Nanobody variants against hydrogenase maturation factor HypA

The target is HypA from the Terrabacteria group: MHEMALVRSIMEVVIEEAEAAGAAEVTAVHLEVGEGRDIVIDLFESLFQFLARGSVAENARVVISAVPYRVRCNRCGEEFHLDFKDRLSQTCLGCGADRDYTLISGNELCINKIEAIPRTW

The starting nanobody, numbered sequentially along its chain, is: QVQLQESGGGLVQPGGSLRLSCAASGFTVRDATMSWVRQAPGEGREWVSTINSYKDKTYYADSVEGRFTIARDNVKNTLYLLMDSLKSDDTAVYYCARAVLRIYGFHTIYWGQGTQVTVSS

Folding the sequences together gives this model.
Amino acid sequence: MHEMALVRSIMEVVIEEAEAAGAAEVTAVHLEVGEGRDIVIDLFESLFQFLARGSVAENARVVISAVPYRVRCNRCGEEFHLDFKDRLSQTCLGCGADRDYTLISGNELCINKIEAIPRTW
Amino acid sequence: QVQLQESGGGLVQPGGSLRLSCAASGFTVRDATMSWVRQAPGEGREWVSTINSYKDKTYYADSVEGRFTIARDNVKNTLYLLMDSLKSDDTAVYYCARAVLRIYGFHTIYWGQGTQVTVSS
């Protein structure tokens, strides 16, 4: 499953960083996920907890901020949100150029922060 | 700027009850994992309770489980600790705290100034 591999990569980083920082338990992981990743966000938390069984992150919540897929037209510079699943929406709103744009945002997959209960206060 | 301000401490007889409050500013309590930590005179800091950032999962130290309840009011942006069946061993300064573990950086613990709880005859 495409989501399983991504979630495993994130989980491994979270556990490694939490253990290095001396966390007793990870309580939340905050992610930015771009719309261009085209992944089922609703599955992330359950997959994360499944893969993290027996670790400090076993019960962590996964909080996802979606990042919109935005582009800049290479012909006229107009910036707009692009629905990459809708072929009719891939024309520049300002000048009509077809599929001639540069990505501004929407491919993010990164960990913003981890919330934890430290072992030592 | 993150700020935490505790209140509601005082002098109480054994078996009594108190409710501590922690007013938060600079962030939304609903989106944060929040903790209570206490420190008795001449001793180190002792973790008391934590509430998770989503779905309000709660965690308690063995010494207080069954007697203390952590809660929050997201409208007032305030964290609570409801303390019942107080014992002399509960005498301490109680701190509201937020621990944030940053990927590839320093973890940070934000502290309030504390509120004194004294349990004596």
């Amino acid at each position: 499953m495409h989501e399983m591999a991504l979630v495993r990569s994130i989980m491994e980083v979270v556990i490694e960083e939490a253990e290095a920082a001396g966390a007793a338990e990870v309580t939340a992981v905050h992610l930015e996920v771009g719309e261009g990743r085209d992944i089922v966000i609703d599955l992330f938390e359950s997959l994360f907890q499944f893969l993290a069984r027996g670790s400090v992150a076993e019960n962590a919540r996964v909080v996802i901020s979606a990042v919109p897929y935005r582009v800049r037209c290479n012909r006229c510079g107009e910036e707009f949100h692009l629905d990459f699943k809708d072929r009719l929406s891939q024309t520049c709103l300002g000048c009509g150029a077809d599929r001639d744009y540069t990505l501004i945002s929407g491919n993010e997959l990164c960990i913003n922060k981890i919330e934890a209960i430290p072992r030592t206060w | 700027q993150v700020q935490l301000q505790e209140s509601g401490g005082g002098l109480v007889q054994p078996g009594g009850s108190l409710r501590l409050s922690c007013a938060a500013s600079g962030f939304t309590v609903r989106d944060a994992t929040m903790s209570w930590v206490r420190q008795a005179p001449g001793e180190g800091r002792e973790w008391v309770s934590t509430i998770n950032s989503y779905k309000d999962k709660t965690y308690y130290a063995d010494s207080v489980e069954g007697r203390f309840t952590i809660a929050r009011d997201n409208v007032k942006n305030t964290l609570y600790l409801l303390m019942d069946s107080l014992k002399s061993d509960d005498t301490a300064v109680y701190y509201c705290a937020r621990a944030v573990l940053r990927i590839y950086g320093f973890h940070t613990i934000y502290w309030g100034q504390g509120t004194q709880v004294t349990v004596s005859s």

All structures and binding effects described here are computed predictions, and none has been measured.

Mutant 1. The edit is histidine 107 to lysine in the binder's CDR3, where the histidine only grazes target Ala21. Predicted binding is essentially unchanged, so the starting design remains the running best. The lysine rests against target Pro118, a contact that seems to add little.

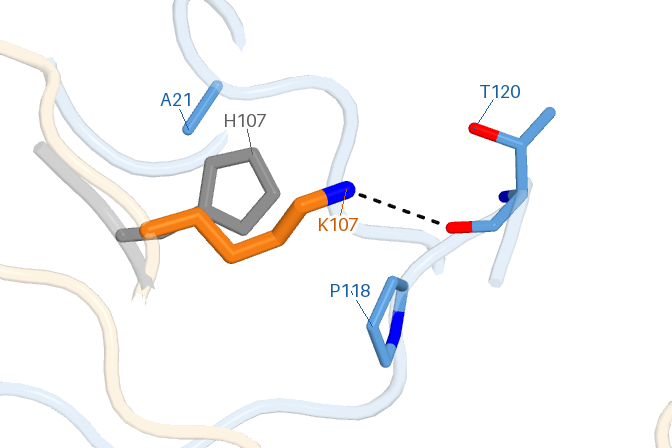
Histidine 107 to lysine near target Ala21, Pro118 and Thr120, with the old side chain gray, the new one orange and target residues blue. Each close-up shows one of several predicted models, with close polar atoms joined by dashes; a bond that most other predictions lack is treated as absent in the text.

Mutant 2. Valine 100 to glutamate changes a CDR3 residue lying against target Lys113. The mutant is predicted to bind about as well, and valine stays. Glutamate adds a salt bridge to Lys113, which may only repay the cost of stripping water from the charges.

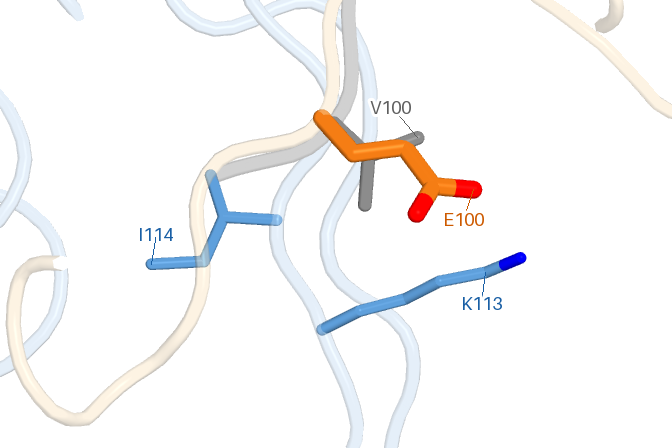
Valine 100 to glutamate, with target Lys113 and Ile114.

Mutant 3. Serine 35 to phenylalanine alters a CDR1 residue that touches target Trp121. The result is a predicted loss. The mutant cannot be placed reliably on the target, but several binder side chains already surround Trp121, probably leaving little room for another ring.

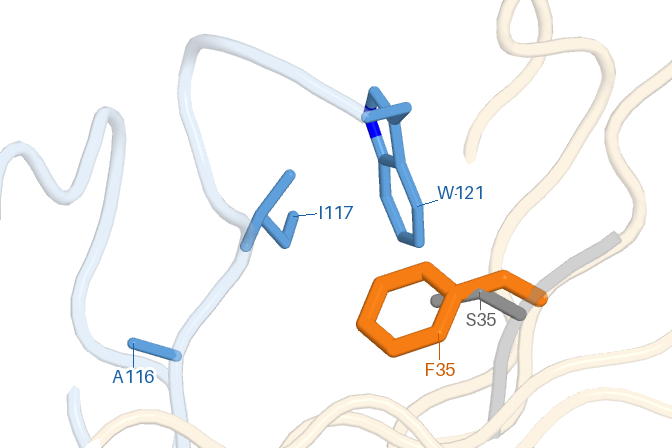
Serine 35 to phenylalanine, with target Ala116, Ile117 and Trp121.

Mutant 4. In CDR1, aspartate 31 to glutamate lengthens a side chain that just brushes target His30 and Glu115. The prediction hardly moves, and the edit is dropped. Glutamate stays equally peripheral, and binder Tyr54 leaves target Arg61 at no evident cost.

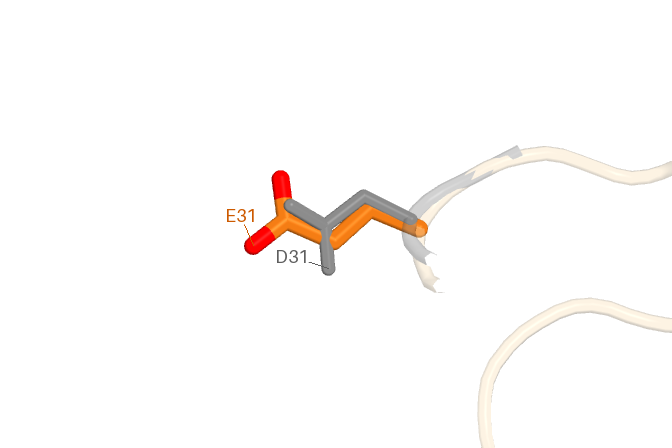
Aspartate 31 to glutamate, with no target residue near enough to draw.

Mutant 5. Asparagine 52 to arginine in CDR2 comes with isoleucine 103 to proline in CDR3. The asparagine touches target Thr27 and hydrogen-bonds to its backbone, while the isoleucine contacts target Glu17 and Ile111. The pair gives a large predicted gain and becomes the running best. Arg52 keeps the Thr27 interactions, adding a salt bridge to target Glu25 and a hydrogen bond to the backbone of target Asn59. Pro103 retains only Ile111, and binder Tyr54 picks up target Ala28 and His30. Arginine's reach and proline's stiffness could both help, but their shares cannot be separated.

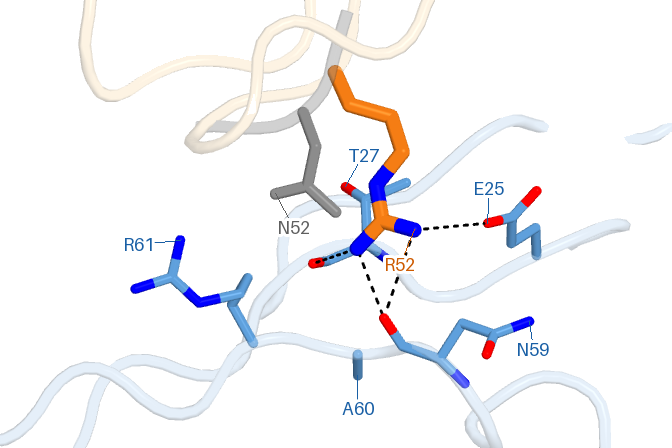
Asparagine 52 to arginine, with target Glu25, Thr27, Asn59, Ala60 and Arg61.

Mutant 6. Proline 103 to histidine replaces the CDR3 ring resting on target Ile111. This mutant is predicted to bind worse. Histidine finds no lasting partner, and binder Tyr54 loses target Ala28, His30 and Val63, suggesting that proline helps seat the binder beyond its own contact.

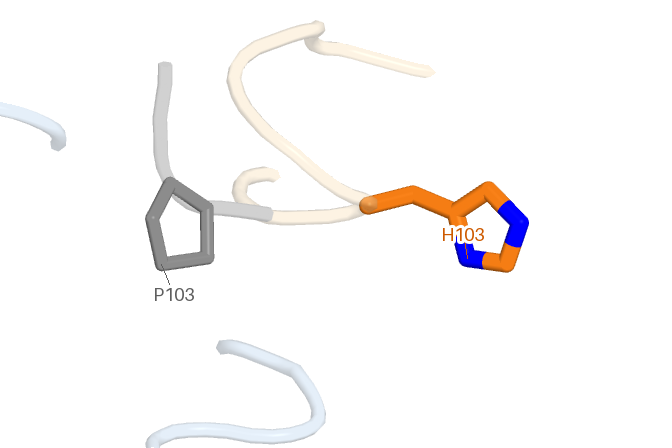
Proline 103 to histidine, with the old binder laid onto the new pose and no target residue near enough to draw.

Mutant 7. Alanine 32 to tyrosine enlarges a CDR1 residue in marginal contact with target Glu115. A large predicted loss follows. The tyrosine lies against target Lys113 and Glu115 and hydrogen-bonds to the lysine, yet binder Tyr54 again loses Ala28, His30 and Val63. The extra bulk may lever the neighboring loop away from the target's strands.

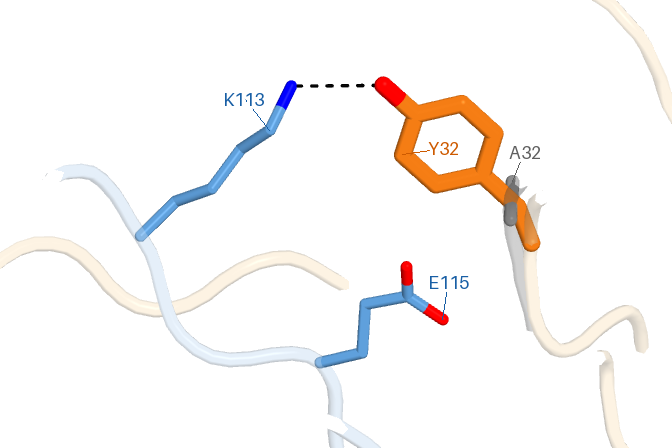
Alanine 32 to tyrosine, with target Lys113 and Glu115.

Mutant 8. Serine 35 to valine revisits the CDR1 contact with target Trp121. The mutant is predicted to bind far worse. No trustworthy pose emerges, as with phenylalanine, so the site probably needs serine's small size, its hydroxyl, or both.

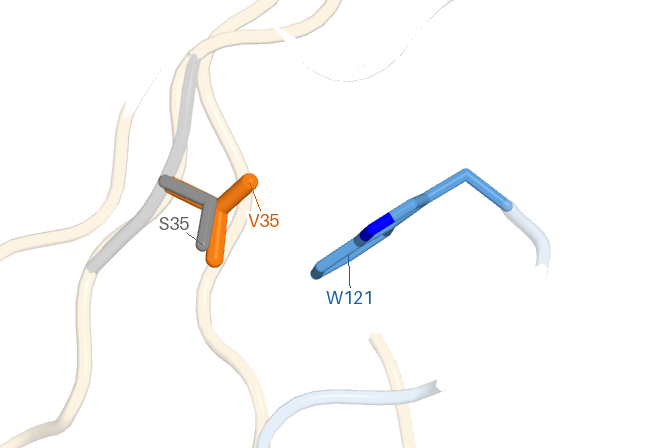
Serine 35 to valine, with the mutant laid onto the earlier design's pose beside target Trp121.

Mutant 9. Tyrosine 54 to glycine in CDR2 is paired with proline 103 to arginine in CDR3. On the target, the tyrosine covers Ala28, His30, Arg61 and Val63, and the proline meets Ile111. Together the edits bring a predicted loss. Glycine scarcely reaches Arg61, while Arg103 still touches Ile111. Lost packing, looser loops or both could be responsible.

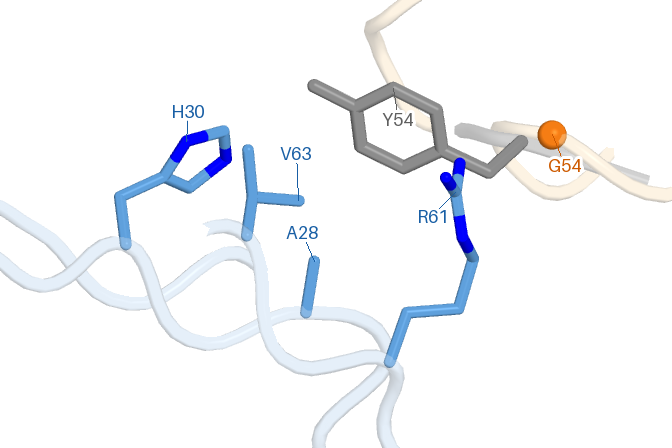
Tyrosine 54 to glycine, with target Ala28, His30, Arg61 and Val63.

Mutant 10. Phenylalanine 106 to proline changes a CDR3 residue with no persistent target contact. The mutant is predicted to bind better and takes over as the running best. The new proline has no steady partner either, but binder Pro103 now also reaches target Val13, Glu17 and Ile114. The benefit is probably indirect, through a loop shape that fits the target's helix and adjacent strand.

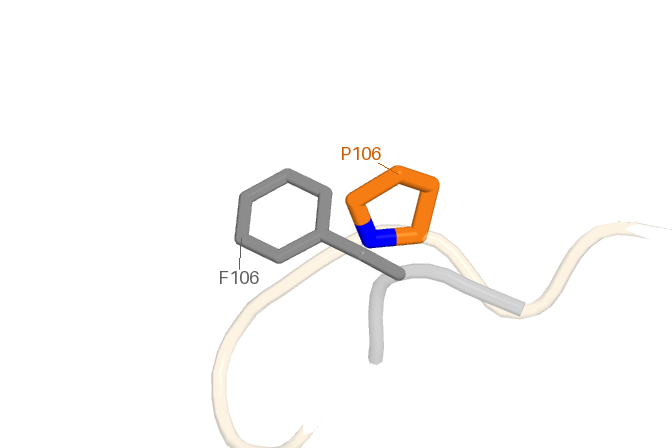
Phenylalanine 106 to proline, with no target residue near enough to draw.

Mutant 11. Leucine 101 to phenylalanine and histidine 107 to proline both fall in CDR3. The leucine nestles among target Ala18, Ala21, Ile114 and Ala116, while the histidine now hydrogen-bonds to target Glu17 and touches Ala21. The predicted loss is large. Phe101 keeps the backbone hydrogen bond to Ile114 but trades packing against Ala18 and Ile114 for target Ala23, and Pro107 keeps only Ala21. The backbone bond between binder Ala99 and target Ala116 disappears. The aromatic ring may fit poorly between helix and strand, though the proline could equally distort the loop.

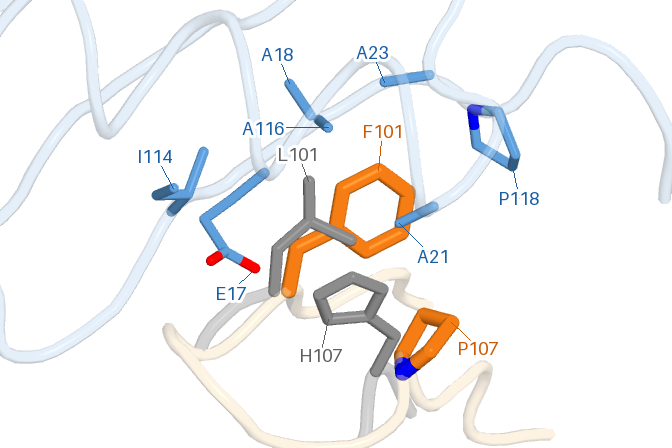
Leucine 101 to phenylalanine and histidine 107 to proline, with target Glu17, Ala18, Ala21, Ala23, Ile114, Ala116 and Pro118.

Mutant 12. Histidine 107 to aspartate replaces the same CDR3 partner of target Glu17 and Ala21. It yields a predicted gain and is carried into the running best. The aspartate sits near Glu17, where like charges should repel, so its own contacts do not explain the result. Binder Leu101 gains contact with Glu17, which may reflect a favorable settling of the loop.

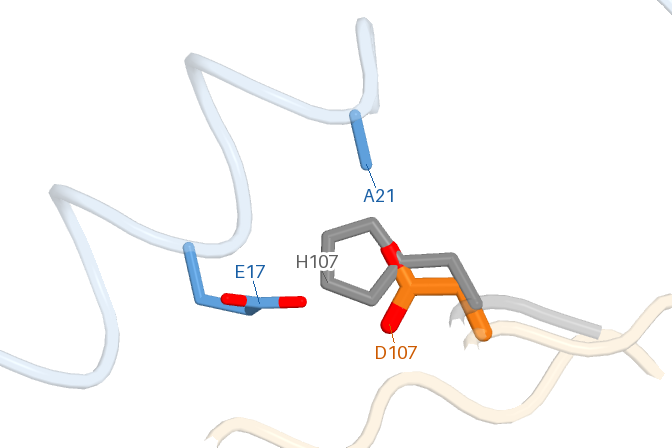
Histidine 107 to aspartate, with target Glu17 and Ala21.

Mutant 13. Lysine 55 to glutamate reverses a CDR2 charge at the fringe of target Arg61. Predicted binding stays level, and lysine is retained. Glutamate makes no stable contact, so this position is probably too exposed for its charge to matter.

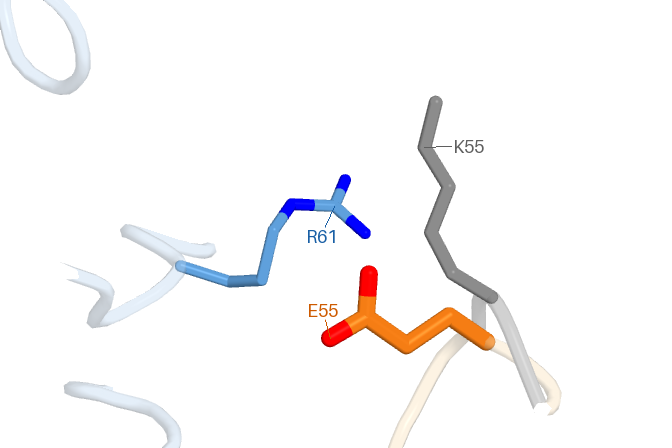
Lysine 55 to glutamate, with target Arg61.

Mutant 14. Arginine 102 to leucine swaps a CDR3 residue that only skims target Glu17 and Asn112. This mutant is predicted to bind much worse. Leucine settles against target Lys113, while binder Leu101 loses Glu17 and binder Pro103 loses target Val13 and Ile114. The new contact may draw the loop away from the helix.

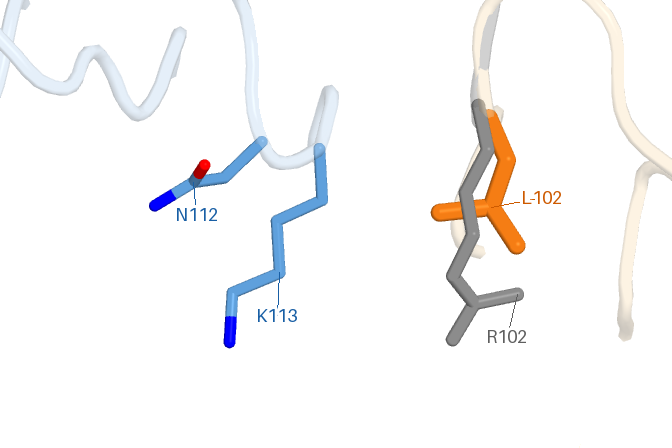
Arginine 102 to leucine, with target Asn112 and Lys113.

Mutant 15. Arginine 52 to tyrosine in CDR2 accompanies proline 103 to aspartate in CDR3. The arginine engages target Glu25, Thr27 and Asn59, and the proline lies on target Val13, Ile111 and Ile114. The outcome is a large predicted loss. Tyr52 hydrogen-bonds to Glu25 but lacks the salt bridge and the bonds to the backbone, and Asp103 makes no sustained contact, as might be expected of a charge beside a nonpolar patch. Either edit could be costly, and a new salt bridge from binder Arg102 to target Glu17 does not compensate.

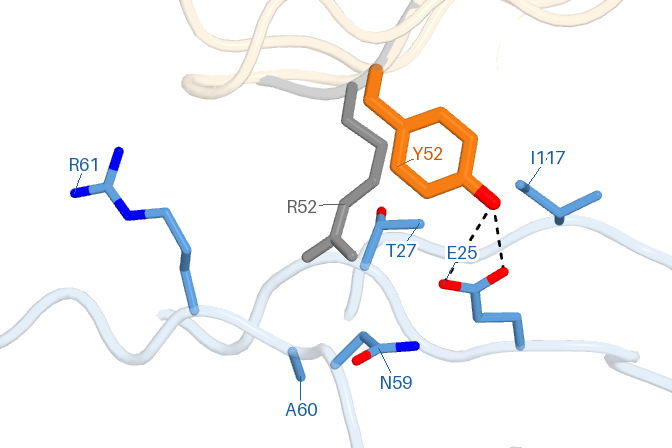
Arginine 52 to tyrosine, with target Glu25, Thr27, Asn59, Ala60, Arg61 and Ile117.

Mutant 16. Tyrosine 54 to leucine changes a CDR2 residue that by now leans only on target Arg61. The prediction is about the same, so tyrosine stays. Leucine preserves that contact, suggesting that an aromatic ring is unnecessary here.

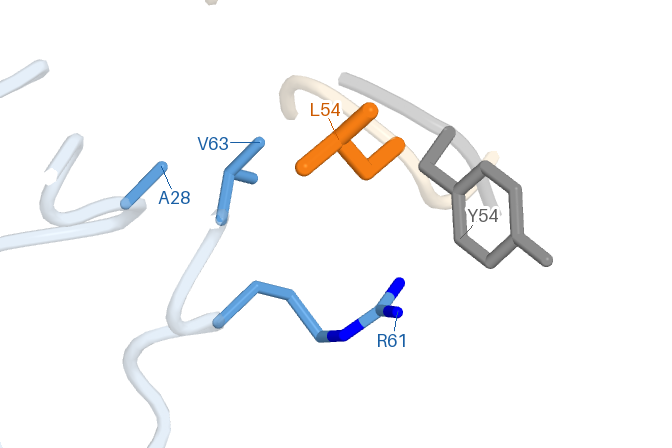
Tyrosine 54 to leucine, with target Ala28, Arg61 and Val63.

The best design overall is mutant 12, which carries Arg52, Pro103, Pro106 and Asp107 and is predicted to bind far better than the start: QVQLQESGGGLVQPGGSLRLSCAASGFTVRDATMSWVRQAPGEGREWVSTIRSYKDKTYYADSVEGRFTIARDNVKNTLYLLMDSLKSDDTAVYYCARAVLRPYGPDTIYWGQGTQVTVSS

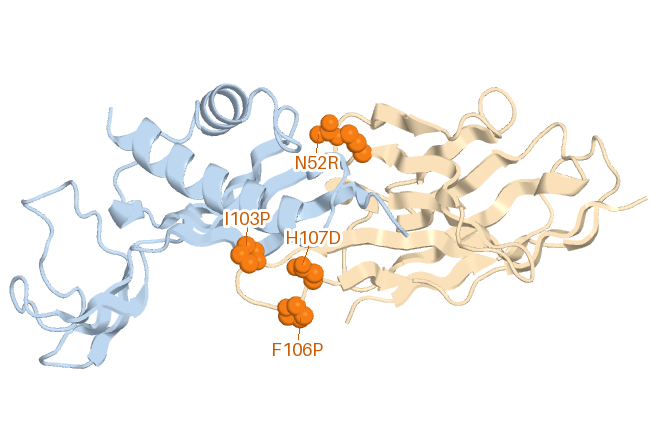
The final complex, with the target pale blue, the binder pale orange and side chains that differ from the start as orange spheres.

The predictions favor a binder whose CDR3 pairs with the target's strand, through backbone bonds from Ala99 and Leu101 to target Ala116 and Ile114. Binder Leu101 and Pro103 supply aliphatic packing between that strand and the helix. Arg102, Pro106 and Asp107 are favored in the same loop despite little direct packing, perhaps because they shape it.

In CDR2, the predictions favor Arg52 reaching target Glu25 and the nearby backbone, with binder Tyr59 also bonding to Glu25, and either tyrosine or leucine at 54 against target Arg61. In CDR1, Thr33 hydrogen-bonds to target Thr27. Target Trp121 sits in a largely hydrophobic cradle of binder Ser35, Val37, Arg45, Trp47, Ala97, Ile109 and Trp111. The models disfavor added bulk at binder positions 32 and 35, leucine at 102, histidine at 103, and Phe101 combined with Pro107, while complementary charges at 55 and 100 bring no predicted gain.